User: The target is an HPt domain-containing protein from Flammeovirga, possibly just one domain of it. Where is my nanobody expected to sit?

Target sequence: MLTDVDFDGLYDIADGDEEFLFSILLVIEKNLKEYPSEMTALLNNNAILEFGKKAHKLKSSTAYLGHQELEELLIFMEDALNHEKTELEEKLKQLTMLSEAVLVNIHKKIEELS

Starting nanobody: EVQLVESGGGLVQPGGSLTLSCAASGFTGGIVLMAWYRQAPGKKRELVAGISVRGYTRYMDSVKGRFTISRDNAKNSVYLQMNSLRAEDTAVYYCATLDPSTTISSADESYLWGQGTLVTVSS

Predicted starting complex, target first:
């Protein structure tokens, strides 16, 4: 079973600013919905530097979710120039699955705060 | 790069009205949330109102019923209609948004902030 999201890190950086917390969650939701397919397109076009930049940005927006498996995938893909294309393709499959699972938790939290 | 430009501030008498505007430019993705914060001298910056792309709105208690936030998605703009203004509404008003590509940390460091527009409510 994939590790559940731990929202304590987000609560800590929000420090009582409920609007900021809500805005962080909306950014995370948007990026998890959009980045895996954008990264797939970049890889298919051999845009390896842009692929790594997208991985870095997704890692940054998800850094406080306490999700080690997601973070490890993104660290690997951020370092894209040092990996084979087939390795990156396999990690993208894992990222897509993890993103869908994490989004369930993100959607629930967004609804709780709405 | 995303930039926020506020306008509409000024001097107004108690009971008067002002409309603040915030125009966002440089967005390649949709804006997920825009908010108005304000800071009076010697006080912490505080949320006034927020509106999300999903239509959620949020207001601080002291402005509910007097202020209305709205957005125009075609222009990437938000507006704050401020009615029944009081002396305690005097502050610099800042537009803020969270850029989807930014590194997330504290609110002060993560939000993109406009330069601010001064609202003075005085007889």
């Amino acid at each position: 079973m994939l590790t559940d999201v731990d929202f304590d890190g987000l609560y800590d950086i929000a420090d009582g600013d409920e609007e900021f917390l809500f805005s962080i969650l909306l950014v995370i939701e948007k990026n998890l919905k959009e980045y895996p397919s954008e990264m797939t397109a970049l890889l298919n076009n051999n845009a390896i530097l842009e692929f790594g930049k997208k991985a870095h940005k997704l890692k940054s927006s998800t850094a406080y979710l306490g999700h080690q498996e997601l973070e490890e995938l993104l660290i690997f893909m951020e370092d894209a120039l040092n990996h084979e294309k087939t390795e990156l393709e396999e990690k993208l499959k894992q990222l897509t699955m993890l993103s869908e699972a994490v989004l369930v938790n993100i959607h629930k939290k967004i609804e709780e705060l709405s | 790069e995303v930039q926020l430009v506020e306008s509409g501030g000024g001097l107004v008498q108690p009971g008067g009205s002002l409309t603040l505007s915030c125009a966002a430019s440089g967005f390649t993705g949709g804006i997920v949330l825009m908010a108005w914060y304000r800071q009076a001298p010697g006080k912490k910056r505080e949320l006034v109102a927020g509106i999300s792309v999903r239509g959620y709105t949020r207001y601080m208690d002291s402005v509910k019923g007097r202020f209305t936030i709205s957005r125009d998605n075609a222009k990437n703009s938000v507006y704050l209609q401020m009615n029944s203004l009081r002396a305690e509404d005097t502050a610099v008003y800042y537009c803020a948004t969270l850029d989807p590509s930014t590194t997330i940390s504290s609110a002060d460091e993560s939000y993109l902030w406009g330069q601010g527009t001064l609202v003075t409510v005085s007889s």

Advisor: It sits on a mostly helical surface, where the target's hydrophobic Phe20, Phe22, Ile24, Leu26 and Val27 lie between acidic Asp17, Glu18 and Glu19 at one end and Glu29, Lys30 and Asn31 at the other. All structures and binding effects here are computed, and none has been tested experimentally. Numbering is sequential along each chain, with no antibody scheme.

User: The first round puts tyrosine in place of Arg54 in the binder's CDR2. The arginine forms a salt bridge with target Glu29 and lies near target Lys33. What happens?

Advisor: Predicted binding is greatly improved, and this variant becomes the reference, the design that further substitutions build on and are compared with. Tyr54 hydrogen-bonds to target Glu29 and packs against it and Leu26. It probably gains by adding nonpolar contact while removing repulsion from the lysine.

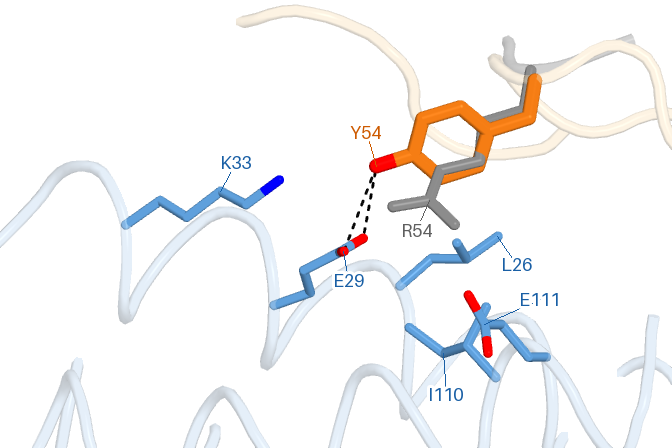
Tyrosine (orange) in place of Arg54 (gray), with target residues in blue, including Leu26, Glu29 and Lys33. The close-ups each come from a single predicted structure, whose polar contacts are dashed; the discussion ignores those that don't recur across predictions.

User: What about histidine in place of Tyr56, a CDR2 residue resting against target Phe22 and Ser114?

Advisor: That variant is far less likely to bind, by the model, and has no reliable pose. A smaller, more polar ring may cover target Phe22 poorly.

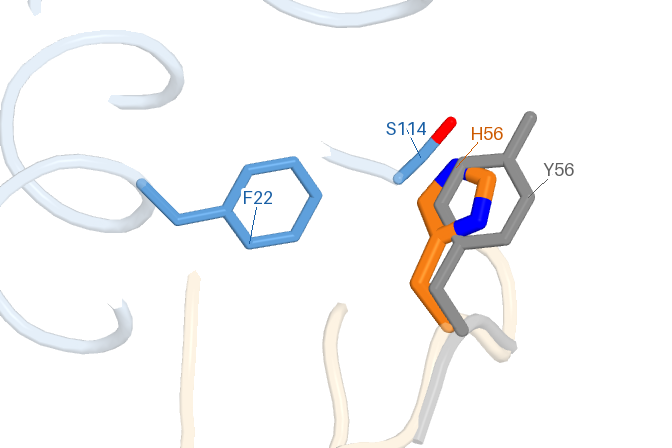
Histidine in place of Tyr56, overlaid on the earlier pose, with target Phe22 and Ser114.

User: And phenylalanine in place of that same Tyr56, together with aspartate in place of Gly29, a CDR1 residue with no steady target contact?

Advisor: The pair is predicted to be beneficial, and both join the reference. Phe56 keeps the contacts with target Phe22 and Ser114, while Asp29 grazes target Lys30. The tyrosine hydroxyl seems dispensable, and the acid may attract the lysine, but neither substitution can be credited alone.

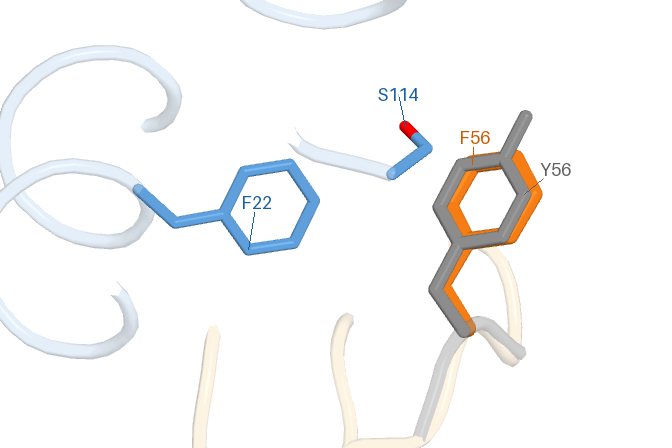
Phenylalanine in place of Tyr56, with target Phe22 and Ser114.

User: In CDR3, Tyr111 leans on target Phe20. How does alanine in its place fare?

Advisor: It is predicted to be very harmful, and the nanobody cannot be placed with confidence. A methyl group probably cannot replace the packing between two aromatic rings.

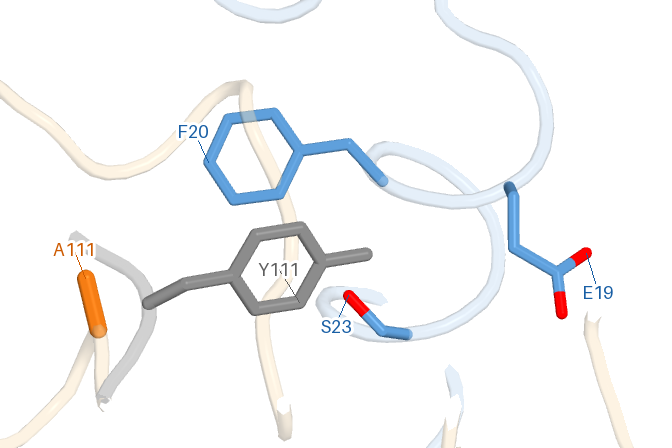
Alanine in place of Tyr111, overlaid on the earlier pose, with target Glu19, Phe20 and Ser23.

User: Arg58 in CDR2 forms salt bridges with target Glu18 and Glu19 and hydrogen-bonds to the backbone of target Leu113. What does tyrosine in its place do?

Advisor: Predicted binding is sharply reduced. Tyr58 only packs against target Glu19. Losing the charge pairing and the backbone bond apparently outweighs a new hydrogen bond from binder Tyr111 to target Ser23.

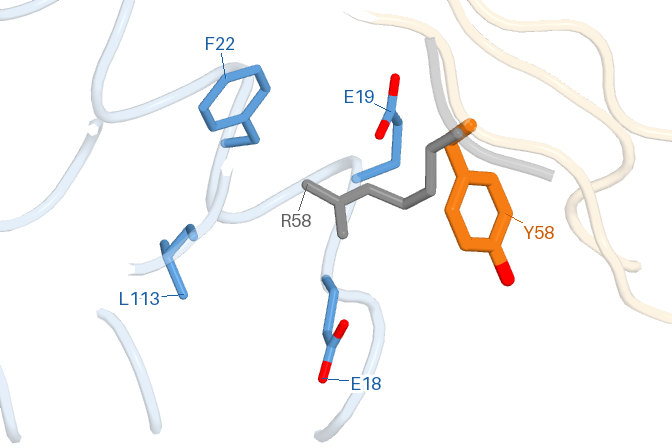
Tyrosine in place of Arg58, with target Glu18, Glu19, Phe22 and Leu113.

User: How about arginine in place of Ala107, which touches target Phe20 from CDR3?

Advisor: This is predicted to stabilize the complex and is carried into the reference. Arg107 still meets target Phe20 and adds packing and a salt bridge with target Asp17. Its long stem and positive tip seem suited to this border between hydrophobic and acidic surface.

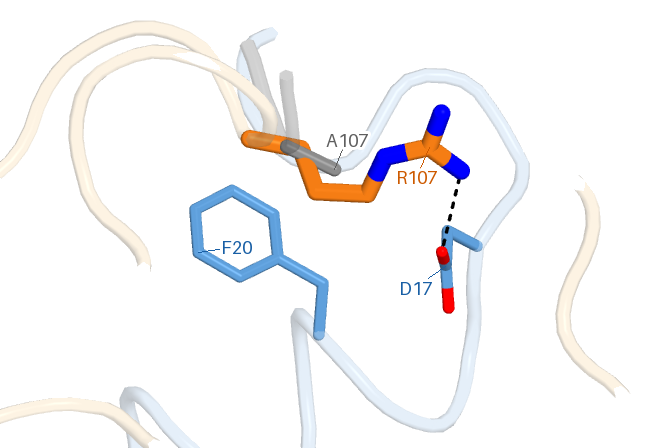
Arginine in place of Ala107, with target Asp17 and Phe20.

User: Pro100 in CDR3 lies against target Lys30, with a backbone hydrogen bond to target Asn31. What if serine takes its place?

Advisor: Serine is predicted to be strongly deleterious, although both contacts survive. Elsewhere some contacts form and others vanish, including the salt bridge from binder Arg58 to target Glu18. Proline's rigid ring may hold the loop in a shape that seats the wider interface.

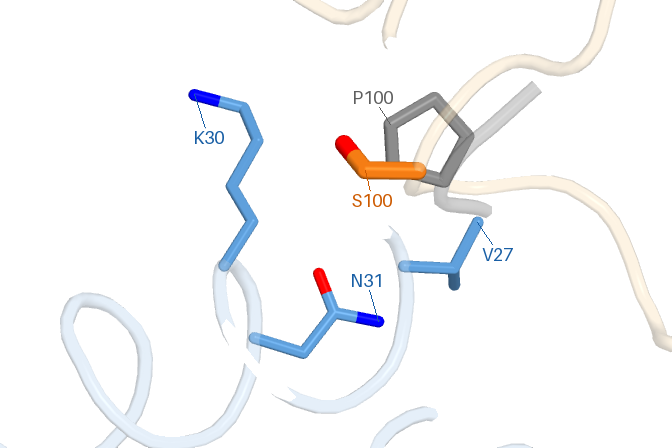
Serine in place of Pro100, with target Val27, Lys30 and Asn31.

User: What follows from leucine in place of Ser105, a CDR3 residue that just brushes target Ile13 and Phe20?

Advisor: Predicted binding is essentially unchanged, so the reference keeps serine. Leucine makes the same faint contacts, suggesting that little of its extra hydrophobic surface is buried.

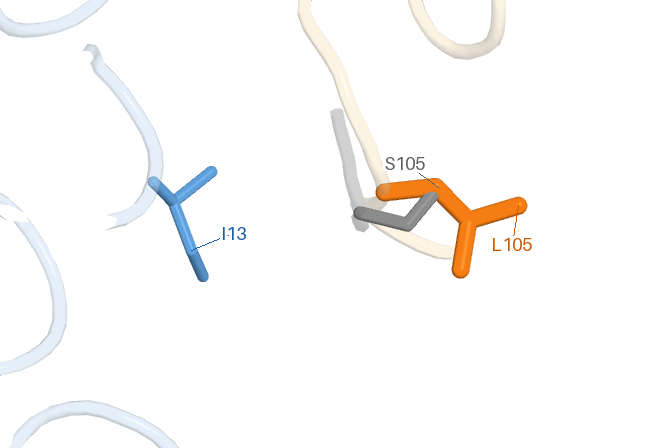
Leucine in place of Ser105, with target Ile13.

User: And phenylalanine in place of its neighbor Ser106, which scarcely reaches target Phe20?

Advisor: By the model, this nanobody is much less likely to bind, and no dependable pose emerges. The contacts do not explain why, though a bulky ring might disturb the loop's shape.

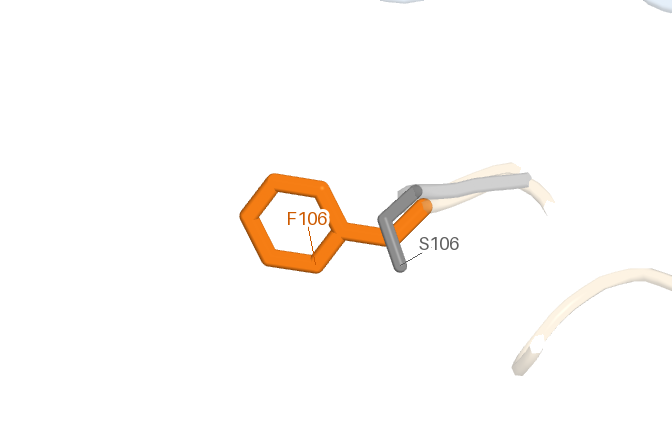
Phenylalanine in place of Ser106, with no target residue near enough to be drawn.

User: Leu33 in CDR1 nestles among target Glu19, Phe22, Ser23 and Leu26. How does tyrosine do in its place?

Advisor: It is predicted to destabilize the complex considerably. Tyr33 keeps those neighbors and adds a hydrogen bond to target Glu19, but among other shifts, binder Tyr37 loses its packing against target Asp17. The larger ring may crowd a space that leucine already fills.

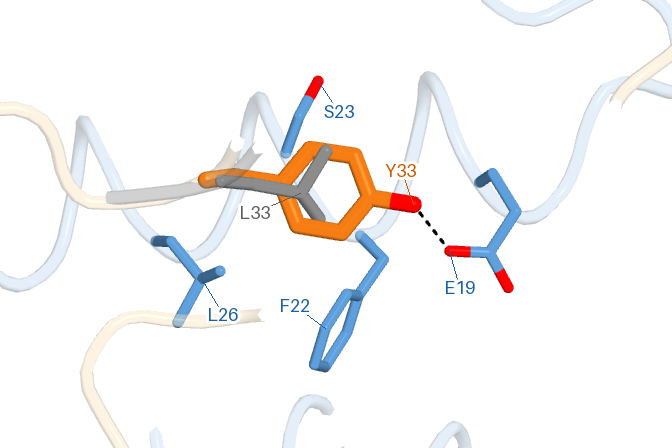
Tyrosine in place of Leu33, with target Glu19, Phe22, Ser23 and Leu26.

User: This round combines arginine in place of Ser105, lightly touching target Ile13 and Phe20, with aspartate in place of Tyr111, which rests on that Phe20. What is the result?

Advisor: Together they are predicted to be highly harmful, leaving no trustworthy pose. Their effects cannot be separated, but the earlier alanine variant suggests that losing the binder's Tyr111 ring could be enough.

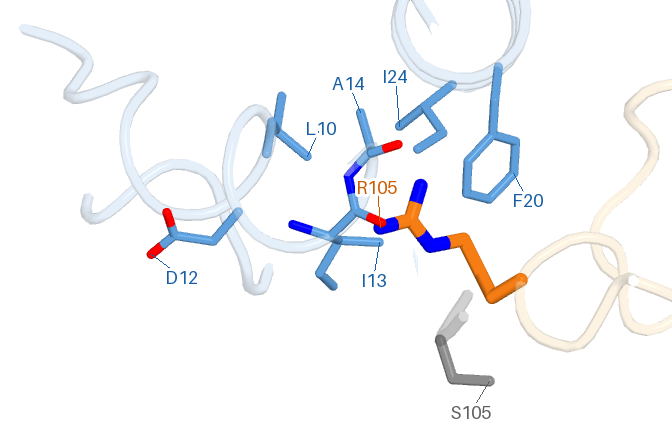
Arginine in place of Ser105, overlaid on the earlier pose, with target residues including Asp12, Ile13 and Phe20.

User: What about alanine in place of Val32, which contacts target Leu26 and Lys30 from CDR1?

Advisor: Predicted binding is greatly reduced. Ala32 still touches target Leu26 but no longer reaches Lys30. Valine's branches probably fill a gap against the helix that alanine leaves open.

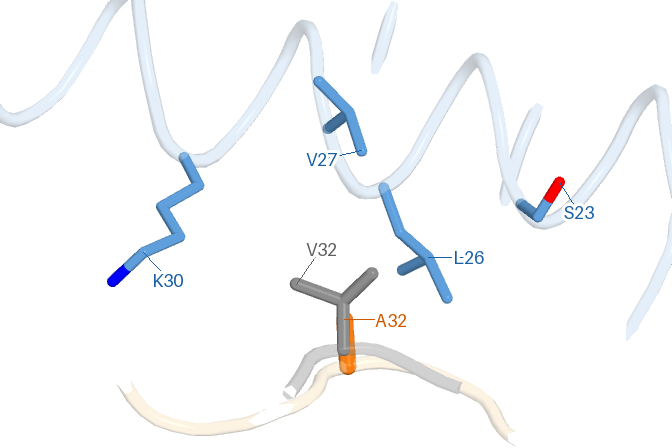
Alanine in place of Val32, with target Ser23, Leu26, Val27 and Lys30.

User: Take asparagine in place of Arg58, the partner of target Glu18, Glu19 and Leu113, plus glutamate in place of Pro100, beside target Lys30 and Asn31. How do they fare?

Advisor: The combination is predicted to be severely deleterious. Asn58 makes no lasting contact. Glu100 keeps the backbone bond and gains a salt bridge to target Lys30 and a hydrogen bond to target Tyr35, but approaches the target's acidic Glu34 and Glu38. Binder Leu33 also loses some packing. Lost arginine contacts, repulsion and a looser loop could all contribute.

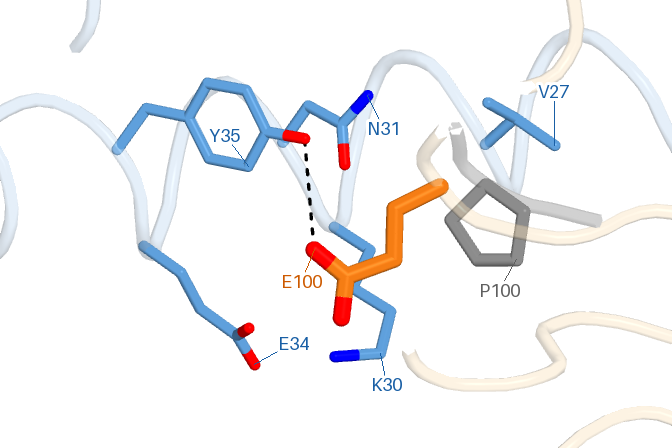
Glutamate in place of Pro100, with target Lys30, Asn31, Glu34 and Tyr35.

User: Ile104 in CDR3 sits against target Ile24 and has a backbone hydrogen bond to target Tyr64. What does methionine in its place do?

Advisor: It is predicted to be harmful. Met104 retains the hydrogen bond and spreads across target Ile24, Val27, Ser61 and Tyr64, so the contacts alone do not account for this. A flexible chain may cost more to order than branched isoleucine.

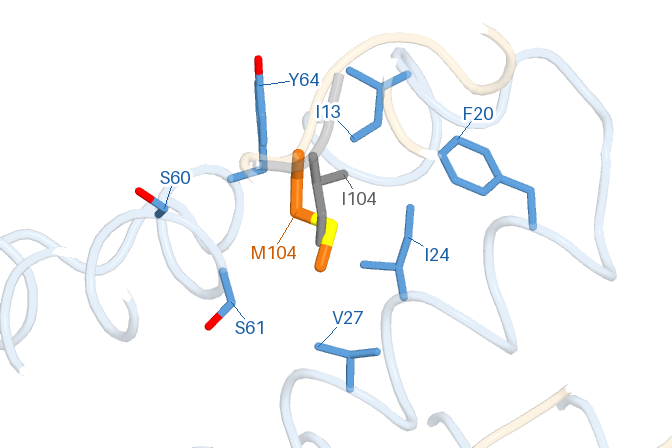
Methionine in place of Ile104, with target residues including Ile24, Val27, Ser61 and Tyr64.

User: And aspartate in place of the same Ile104, against target Ile24?

Advisor: The model makes binding far less likely and finds no convincing pose. Burying a charge against hydrophobic surface is probably costly.

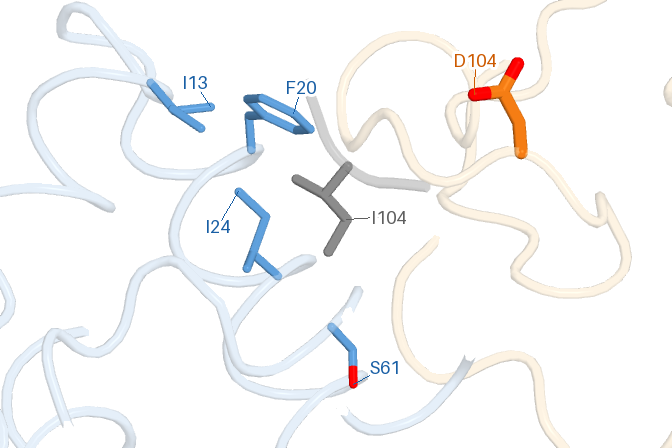
Aspartate in place of Ile104, overlaid on the earlier pose, with target Ile13, Phe20, Ile24 and Ser61.

User: What about lysine in place of Pro100, the CDR3 contact with target Lys30 and Asn31?

Advisor: Lysine is predicted to destabilize the complex greatly, and its placement is uncertain. Repulsion from target Lys30 is possible, but neutral serine also fares badly, so loss of the proline ring is the likelier common cause.

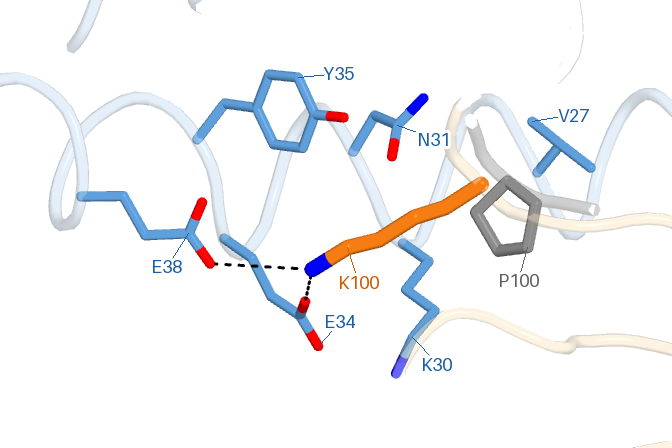
Lysine in place of Pro100, with target residues including Lys30, Asn31, Glu34 and Glu38.

User: How does glutamate do in place of Ala35, a CDR1 residue in marginal contact with target Glu19?

Advisor: It is predicted to be very deleterious, with no well-defined pose. It likely pushes extra bulk and negative charge toward the target's glutamate.

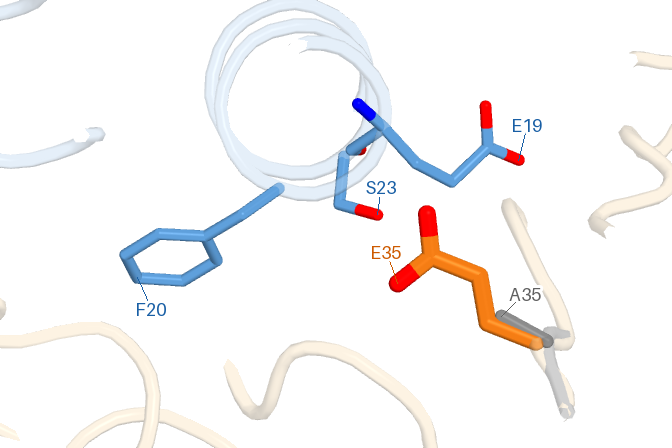
Glutamate in place of Ala35, overlaid on the earlier pose, with target Glu19, Phe20 and Ser23.

User: Which design comes out best overall?

Advisor: It is the one with aspartate in place of Gly29, tyrosine in place of Arg54, phenylalanine in place of Tyr56 and arginine in place of Ala107. Predicted binding is greatly improved over the start, and the interface is modeled with confidence.

Its sequence: EVQLVESGGGLVQPGGSLTLSCAASGFTDGIVLMAWYRQAPGKKRELVAGISVYGFTRYMDSVKGRFTISRDNAKNSVYLQMNSLRAEDTAVYYCATLDPSTTISSRDESYLWGQGTLVTVSS

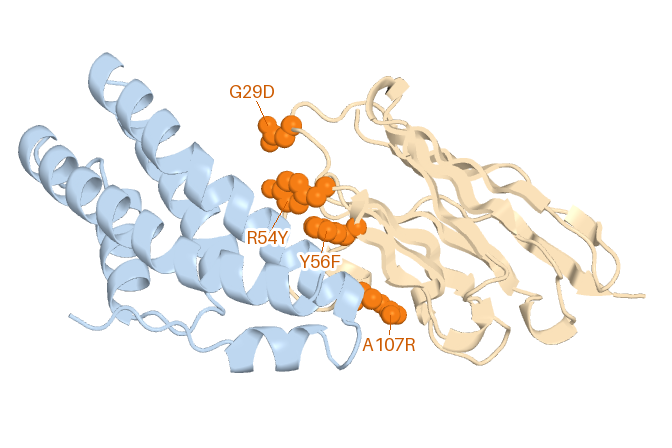
The whole final complex, with the target pale blue, the binder pale orange and side chains that differ from the start as orange spheres.

User: What does this target want from a binder?

Advisor: The predictions favor arginine at binder positions 58 and 107, facing the target's acidic Asp17 to Glu19, where the framework's Tyr37 and Leu47 also make contact. They favor aromatic rings at 54, 56 and 111, near target Leu26, Phe22 and Phe20 respectively, and branched aliphatic side chains at 32, 33 and 104 along the hydrophobic face. Binder Leu98 lies on that face too, though no substitution tests it. Proline is preferred at 100, while 105 accepts serine or leucine.

In the binder, the predictions argue against acids at 35 or 104, bulky rings at 33 or 106, histidine at 56, trimming 32 or 111 to alanine, and giving up Arg58 or Pro100. They appear to reward matched size, charge and loop shape more than added contacts alone.